Biochemist: What surface of the target does this nanobody cover?

Structural biologist: The site is a patch of strands and neighbouring loops, with both polar and aromatic side chains, on a DUF4377 domain-containing protein from Dokdonia. Every structure and binding effect we discuss is computed, not observed.

Biochemist: The target sequence is: MKYKLFFFLISILAISCTADDDTEVQIRLANISEFDYTNITIRNGISYEDLEAGEVSEYQTFESSYSYMFVQLVANQDTLFIQPIDFVGESLIRGGNYTYEIEANFENNDLGSLRAILVRD

The starting binder is: EVQLVESGGGQVETGGSLRLSCQASGSVSSIYIVAWFRQRPGKEREFVATINLKDGTTTYGSSVKGRFTISRDNAKSTVYLQMNSLKPEDTAVYYCYADTDRGGSWGQGTQVTVSS

The predicted pose of the binder on its target:
Amino acid sequence: MKYKLFFFLISILAISCTADDDTEVQIRLANISEFDYTNITIRNGISYEDLEAGEVSEYQTFESSYSYMFVQLVANQDTLFIQPIDFVGESLIRGGNYTYEIEANFENNDLGSLRAILVRD
Amino acid sequence: EVQLVESGGGQVETGGSLRLSCQASGSVSSIYIVAWFRQRPGKEREFVATINLKDGTTTYGSSVKGRFTISRDNAKSTVYLQMNSLKPEDTAVYYCYADTDRGGSWGQGTQVTVSS
Repeated sequence: MKYKLFFFLISILAISCTADDDTEVQIRLANISEFDYTNITIRNGISYEDLEAGEVSEYQTFESSYSYMFVQLVANQDTLFIQPIDFVGESLIRGGNYTYEIEANFENNDLGSLRAILVRD
Repeated sequence: EVQLVESGGGQVETGGSLRLSCQASGSVSSIYIVAWFRQRPGKEREFVATINLKDGTTTYGSSVKGRFTISRDNAKSTVYLQMNSLKPEDTAVYYCYADTDRGGSWGQGTQVTVSS
């Protein structure tokens, strides 16, 4: 039994070198509402271009992400938010391409609301 | 982590003014956005004002626009909410929220009571 143990050590080093790719994500936004979105800011103060109703943004790259993100945007003349709580005990999502589907809703006589779902592409 | 402490709440008559403070401690350089929210009795928490610390942009809820002003003092790691022309419907617990690279942090809240 010669040299199989040597290839195993190389494989361990290769796994270590790919750790950043395991959490790197490409995230785009989808406006799944009937309202145009402006002044779109998500986690870490990152901005996206304005999104007309039904429009999908370009991807942006992040080193890592959780499944929920902070959102601030204007829809129907109101500023709306998603505010995730501290991620203690949560796990980072696996690397890949994702669409953050964001819906503004004004059907109640309230100040409007956002909901969002992160979908792996 | 980031800790937020609100202060400056209290009781004031209709038409009066108060200034709330939100002092941040811990990893304060990780804060990108600070917001004020409020919770009226029996209501859900609602947006009041934001400041984006990267570009200084401010936004306001429609019910407070023109009466409230959000500002910052970076040297004190503090964000303020100047509340003028107060109304009884402004009575609420006011919460500071910070978005950070590790998710959001809330303060414990400060009570504002506006009497008729």

Numbering is sequential along each chain, with no antibody scheme. All mutations are in the binder, and each variant is built on and compared with the best design so far, the incumbent. Does Tyr32Phe + Lys54Asn + Arg102Tyr, one mutation in each CDR, hurt binding?

Structural biologist: The starting design has no reliable pose, so the old contacts are unknown. The mutations are predicted to help greatly, and this becomes the incumbent. Phe32 rests against target Asn44, Asn54 hydrogen-bonds to the backbone of target Asn44 and Gly45, and Tyr102 grazes the target loop from Ile85 to Phe87. A short amide plausibly suits exposed backbone better than a long, flexible lysine, but no mutation can take sole credit.

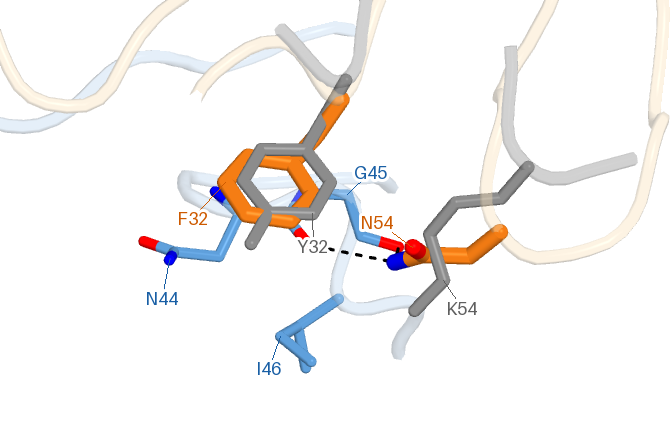
Lys54Asn and Tyr32Phe beside target Asn44, Gly45 and Ile46, with old side chains gray, new ones orange and target residues blue. Only one of the repeated predictions is pictured each time, with dashes for its possible hydrogen bonds; the discussion ignores those that don't recur across predictions.

Biochemist: In CDR3, Tyr97 lies against target Phe70 and Gln83, and Gly104 bonds backbone to backbone with target Pro84 and Ile85. Does Tyr97Ser + Gly104Ile make the binder less effective?

Structural biologist: Yes, far less in the prediction, and no dependable pose remains. Serine gives up the ring, while isoleucine may crowd the close backbone approach. Either could be responsible.

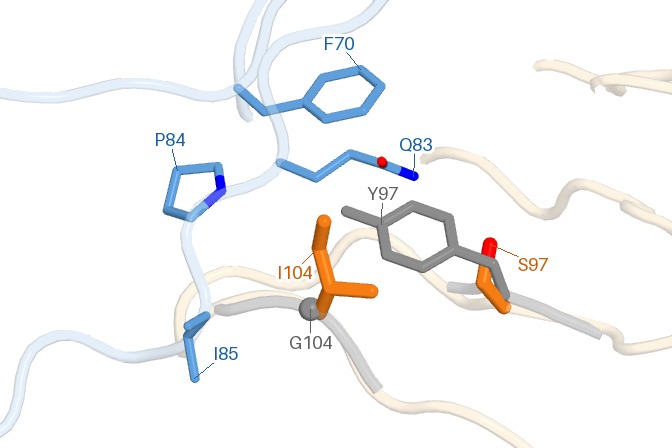
Gly104Ile and Tyr97Ser laid onto the incumbent's pose, near target Phe70, Gln83, Pro84 and Ile85.

Biochemist: How does Tyr97Leu fare, changing only that residue against target Phe70 and Gln83?

Structural biologist: It is predicted to fare worse. Leu97 keeps target Gln83 but loses Phe70. Binder Asp99 gains packing and a hydrogen bond with Gln83, apparently too little to replace the contact between aromatic rings.

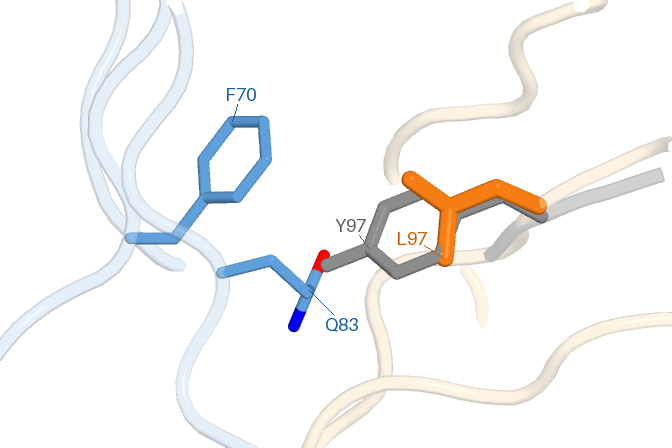
Tyr97Leu with target Phe70 and Gln83.

Biochemist: Ile33 in CDR1 touches target Thr41, Gly45 and Phe70, while Thr50 in CDR2 both presses against and hydrogen-bonds to target Gln72. Does Ile33Phe + Thr50Ser + Tyr97Val hurt?

Structural biologist: Yes, predicted binding suffers badly. Phe33 keeps target Phe70 but trades Thr41 and Gly45 for Gln72 and Phe81. Ser50 retains the hydrogen bond without the packing, and Val97 only brushes target Gln83. The smaller side chains probably leave gaps, though the blame cannot be divided.

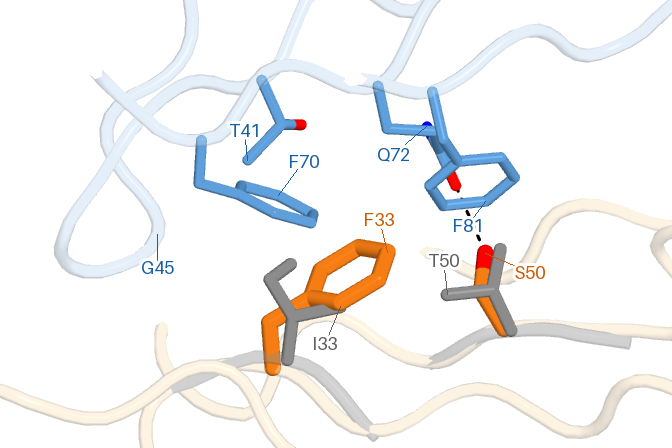
Ile33Phe and Thr50Ser among target Thr41, Gly45, Phe70, Gln72 and Phe81.

Biochemist: Phe32 rests on target Asn44. Does Phe32Tyr, restoring the starting residue, make the binder less effective?

Structural biologist: No, it is modelled as more effective and becomes the incumbent. Tyr32 keeps the packing and adds a hydrogen bond to Asn44, so the hydroxyl seems to suit that amide. The earlier gain therefore probably came from Lys54Asn, Arg102Tyr or both.

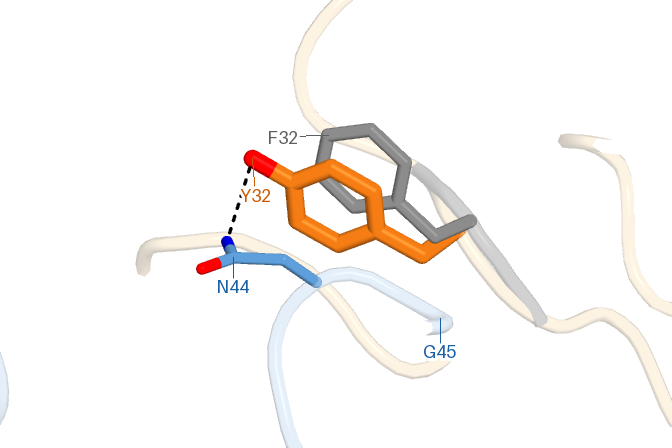
Phe32Tyr beside target Asn44 and Gly45.

Biochemist: Tyr102 and Gly103 only skim the target loop around Ile85 to Phe87. How does Tyr97Phe + Tyr102Met + Gly103Lys fare?

Structural biologist: Far worse by prediction, with no settled pose. Lysine could restrict a flexible stretch of CDR3, but two tyrosines change as well, so the cause is unresolved.

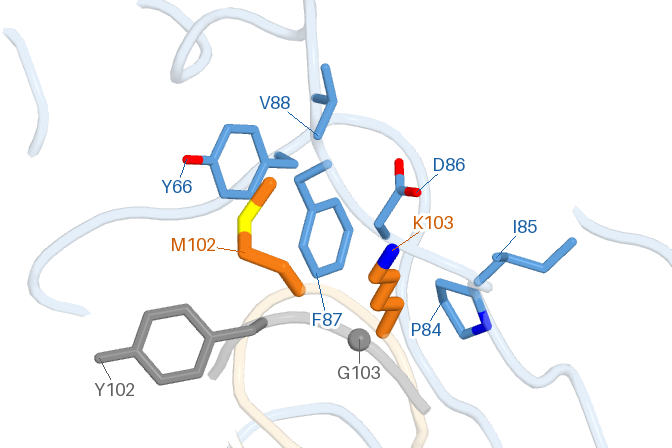
Tyr102Met and Gly103Lys laid onto the incumbent's pose, near target Tyr66 and Pro84 through Val88.

Biochemist: Does Tyr97Phe alone hurt, at that contact with target Phe70 and Gln83?

Structural biologist: Yes, the predicted harm is large, and the pose becomes uncertain. This mutation could account for the previous result by itself. The hydroxyl seems to matter, yet Tyr97 shows no hydrogen bond to the target. The contacts explain neither this loss nor why leucine kept a pose.

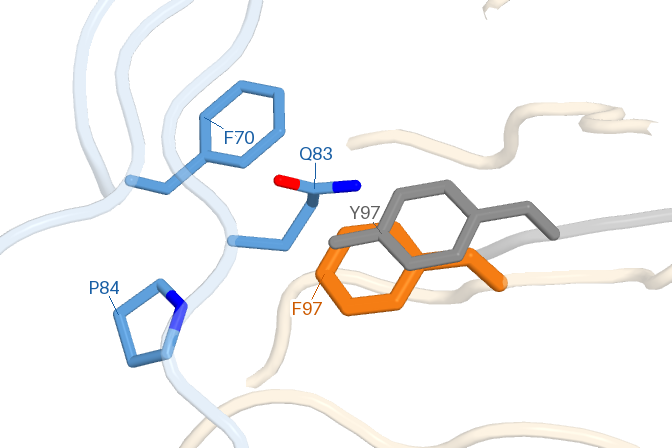
Tyr97Phe near target Phe70, Gln83 and Pro84.

Biochemist: Does Tyr97Val + Gly103Ser, changing the same ring and the glycine skimming target Pro84 to Phe87, make it less effective?

Structural biologist: Yes, much less, as computed, and it has no trustworthy pose. Valine is probably too short to span target Phe70 and Gln83. The serine's share is unknown.

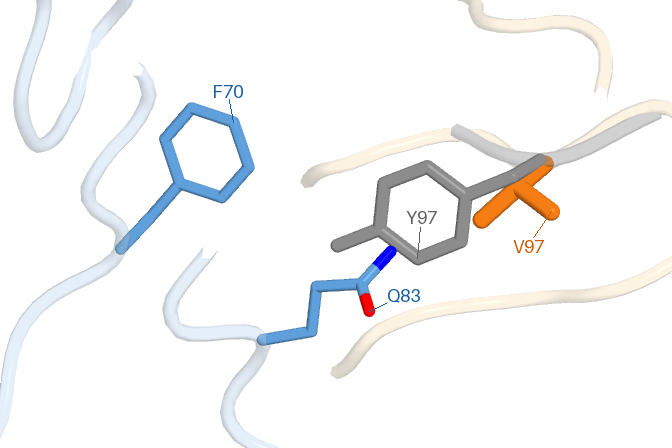
Tyr97Val laid onto the incumbent's pose, with target Phe70 and Gln83.

Biochemist: How does Thr50Lys + Gly103Ser fare, given Thr50's bond and packing with target Gln72?

Structural biologist: It is expected to fare far worse, with no reliable placement. Lysine may be too long for the space threonine fills, although Gly103Ser again confounds the comparison.

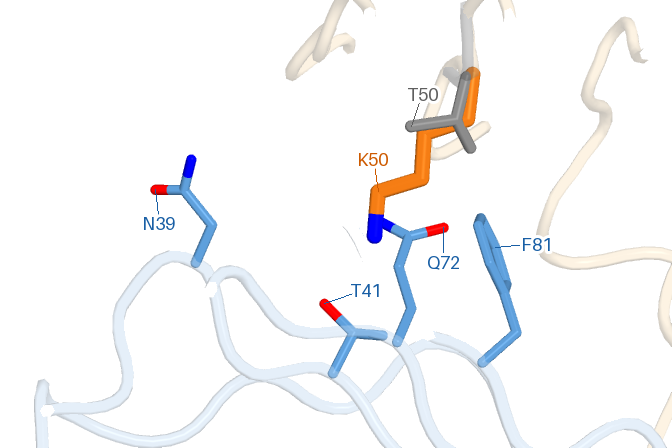
Thr50Lys laid onto the incumbent's pose, near target Asn39, Thr41, Gln72 and Phe81.

Biochemist: Asn52 in CDR2 hydrogen-bonds to the backbone of target Gly45. In CDR3, Asp99 leans on target Phe70, and Asp101 grazes target Asn44 and Phe87. Does Asn52Tyr + Asp99Leu + Asp101Ser hurt?

Structural biologist: Yes, severely in the prediction, leaving no convincing pose. A bulky ring may be unable to reproduce asparagine's backbone bond, but losing two CDR3 charges could also contribute.

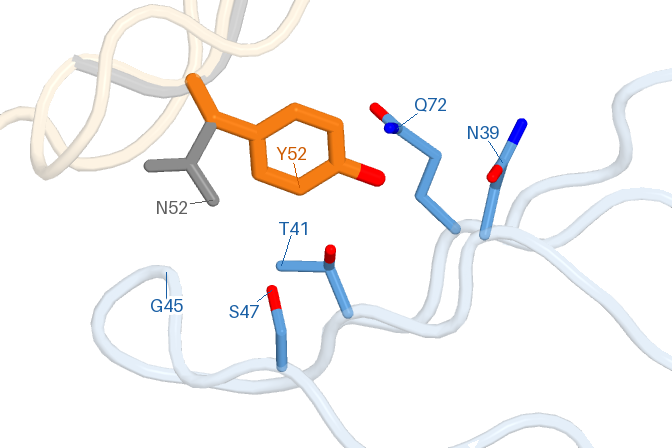
Asn52Tyr laid onto the incumbent's pose, near target Asn39, Thr41, Gly45, Ser47 and Gln72.

Biochemist: Does Tyr97Lys + Tyr102Trp make it less effective? One tyrosine is firmly against the target, the other only just in reach.

Structural biologist: Yes, it is predicted to be far less effective, without a dependable pose. A charged, flexible chain is probably a poor substitute for the ring beside target Phe70. We cannot judge tryptophan separately.

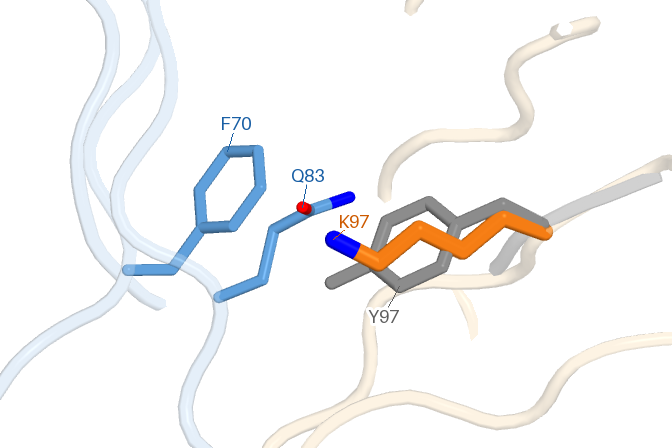
Tyr97Lys laid onto the incumbent's pose, with target Phe70 and Gln83.

Biochemist: How does Asp101Val + Tyr102His + Gly104Ile fare? That changes two light contacts and the glycine bonded to target Pro84 and Ile85.

Structural biologist: Much worse, computationally, and the pose is unresolved. Tyr97 is intact here, which strengthens the suspicion that a branched side chain at 104 obstructs backbone pairing, without isolating it.

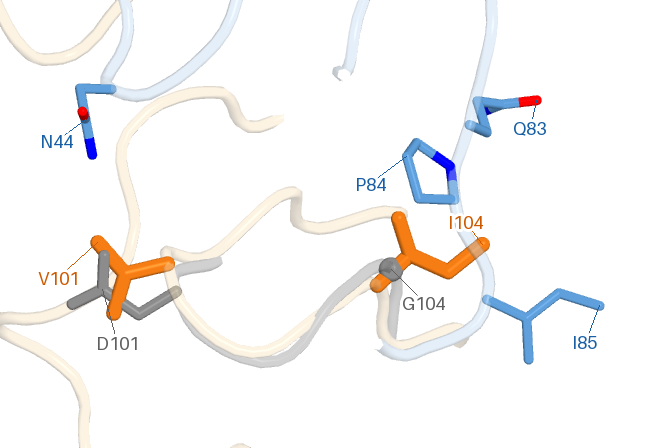
Gly104Ile and Asp101Val laid onto the incumbent's pose, near target Asn44, Gln83, Pro84 and Ile85.

Biochemist: Does Thr50His alone hurt, at the contact with target Gln72?

Structural biologist: Yes, the predicted loss is large, and no firm pose emerges. Histidine can form hydrogen bonds, so shape is the likelier problem. Threonine seems to fit by offering a hydroxyl for bonding and a methyl for packing in little space.

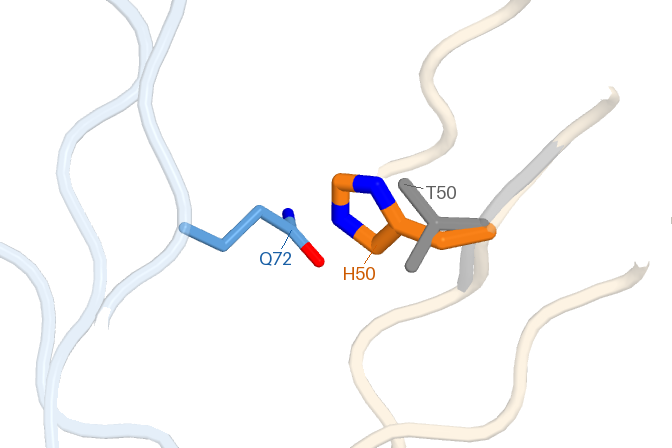
Thr50His laid onto the incumbent's pose, beside target Gln72.

Biochemist: Does Asn52Gly, at the hydrogen bond to target Gly45, make it less effective?

Structural biologist: Yes, far less in the model, again with no credible pose. Glycine removes the amide and may loosen CDR2. Since it adds no bulk, the asparagine itself appears to contribute.

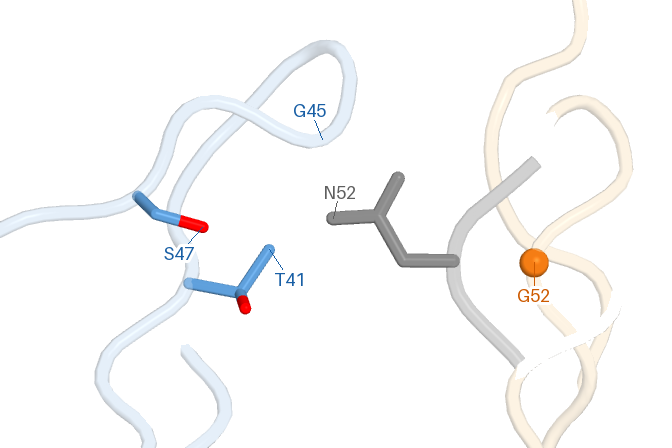
Asn52Gly near target Thr41, Gly45 and Ser47.

Biochemist: Tyr32 bonds to target Asn44, Asn54 to the backbone there and at Gly45, and Asp99 touches target Phe70. How does Tyr32Trp + Asn54Asp + Asp99Gly fare?

Structural biologist: The prediction is far worse, with no clear pose. Tryptophan lacks the hydroxyl, aspartate cannot donate hydrogen bonds as an amide does, and glycine has no side chain to pack. Any of these could contribute.

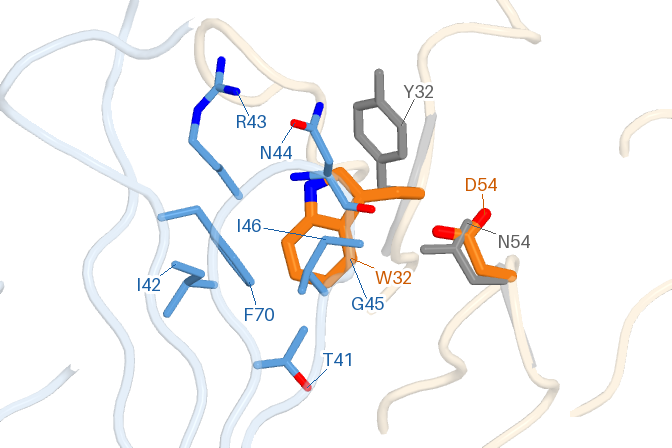
Tyr32Trp and Asn54Asp laid onto the incumbent's pose, near target Thr41 through Ile46 and Phe70.

Biochemist: Val28 in CDR1 makes no lasting target contact, and Thr59 in CDR2 lightly touches target Asn39, Val74 and Thr79. Does Val28Ile + Thr59Val hurt?

Structural biologist: No, it is predicted to help, and it becomes the incumbent. Val59 settles against target Asn39, binder Tyr32 gains packing on target Gly45, and Ile28 still has no steady contact. Exchanging a hydroxyl for a methyl at 59 may improve the fit, but an indirect effect of Ile28 on CDR1 is also possible.

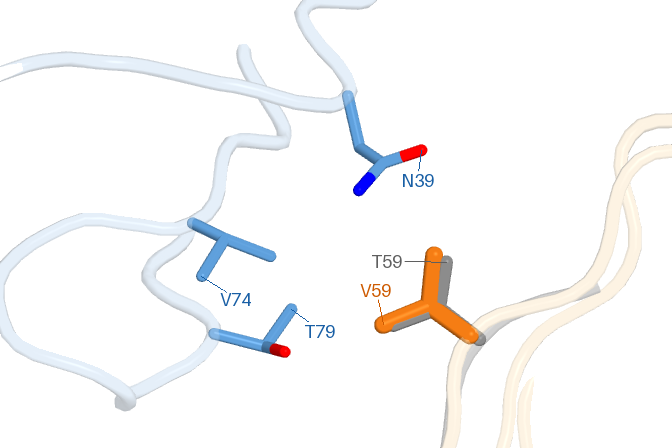
Thr59Val with target Asn39, Val74 and Thr79.

Biochemist: Which design is best overall?

Structural biologist: That one, carrying Val28Ile + Lys54Asn + Thr59Val + Arg102Tyr relative to the start. It is predicted to bind far better than the starting design, with a confidently modelled interface.

Its sequence is: EVQLVESGGGQVETGGSLRLSCQASGSISSIYIVAWFRQRPGKEREFVATINLNDGTTVYGSSVKGRFTISRDNAKSTVYLQMNSLKPEDTAVYYCYADTDYGGSWGQGTQVTVSS

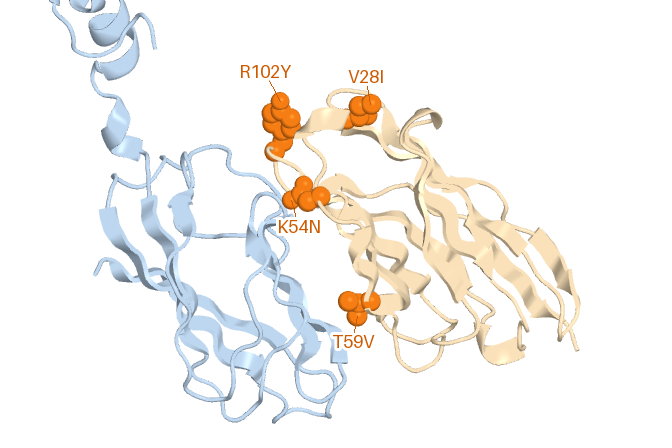
The whole final complex, with the target pale blue, the binder pale orange and side chains that differ from the start as orange spheres.

Biochemist: What does this target want from a binder?

Structural biologist: The predictions favor hydrogen-bonding partners around target Asn44 and Gly45: binder Tyr32 and Asp101 for Asn44, and the short amides of Asn52 and Asn54 for the backbone. They favor a compact threonine at binder position 50 against target Gln72, and specifically tyrosine at 97 against target Phe70 and Gln83.

Around these, binder Ile33 packs against target Thr41 and Phe70, Asp99 against Phe70, and Val59 against Asn39. The binder's framework residues Phe37 and Phe47 cover target Phe81, with Phe47 also reaching Thr79, though neither was varied. Binder Gly104 pairs with the backbone of target Pro84 and Ile85.

The predictions argue against replacing Tyr97, even with phenylalanine, removing the hydroxyl at 32 or the amide at 52, and putting bulk at 50. Side chains at 103 and 104 also look risky, although they were tried only alongside other mutations.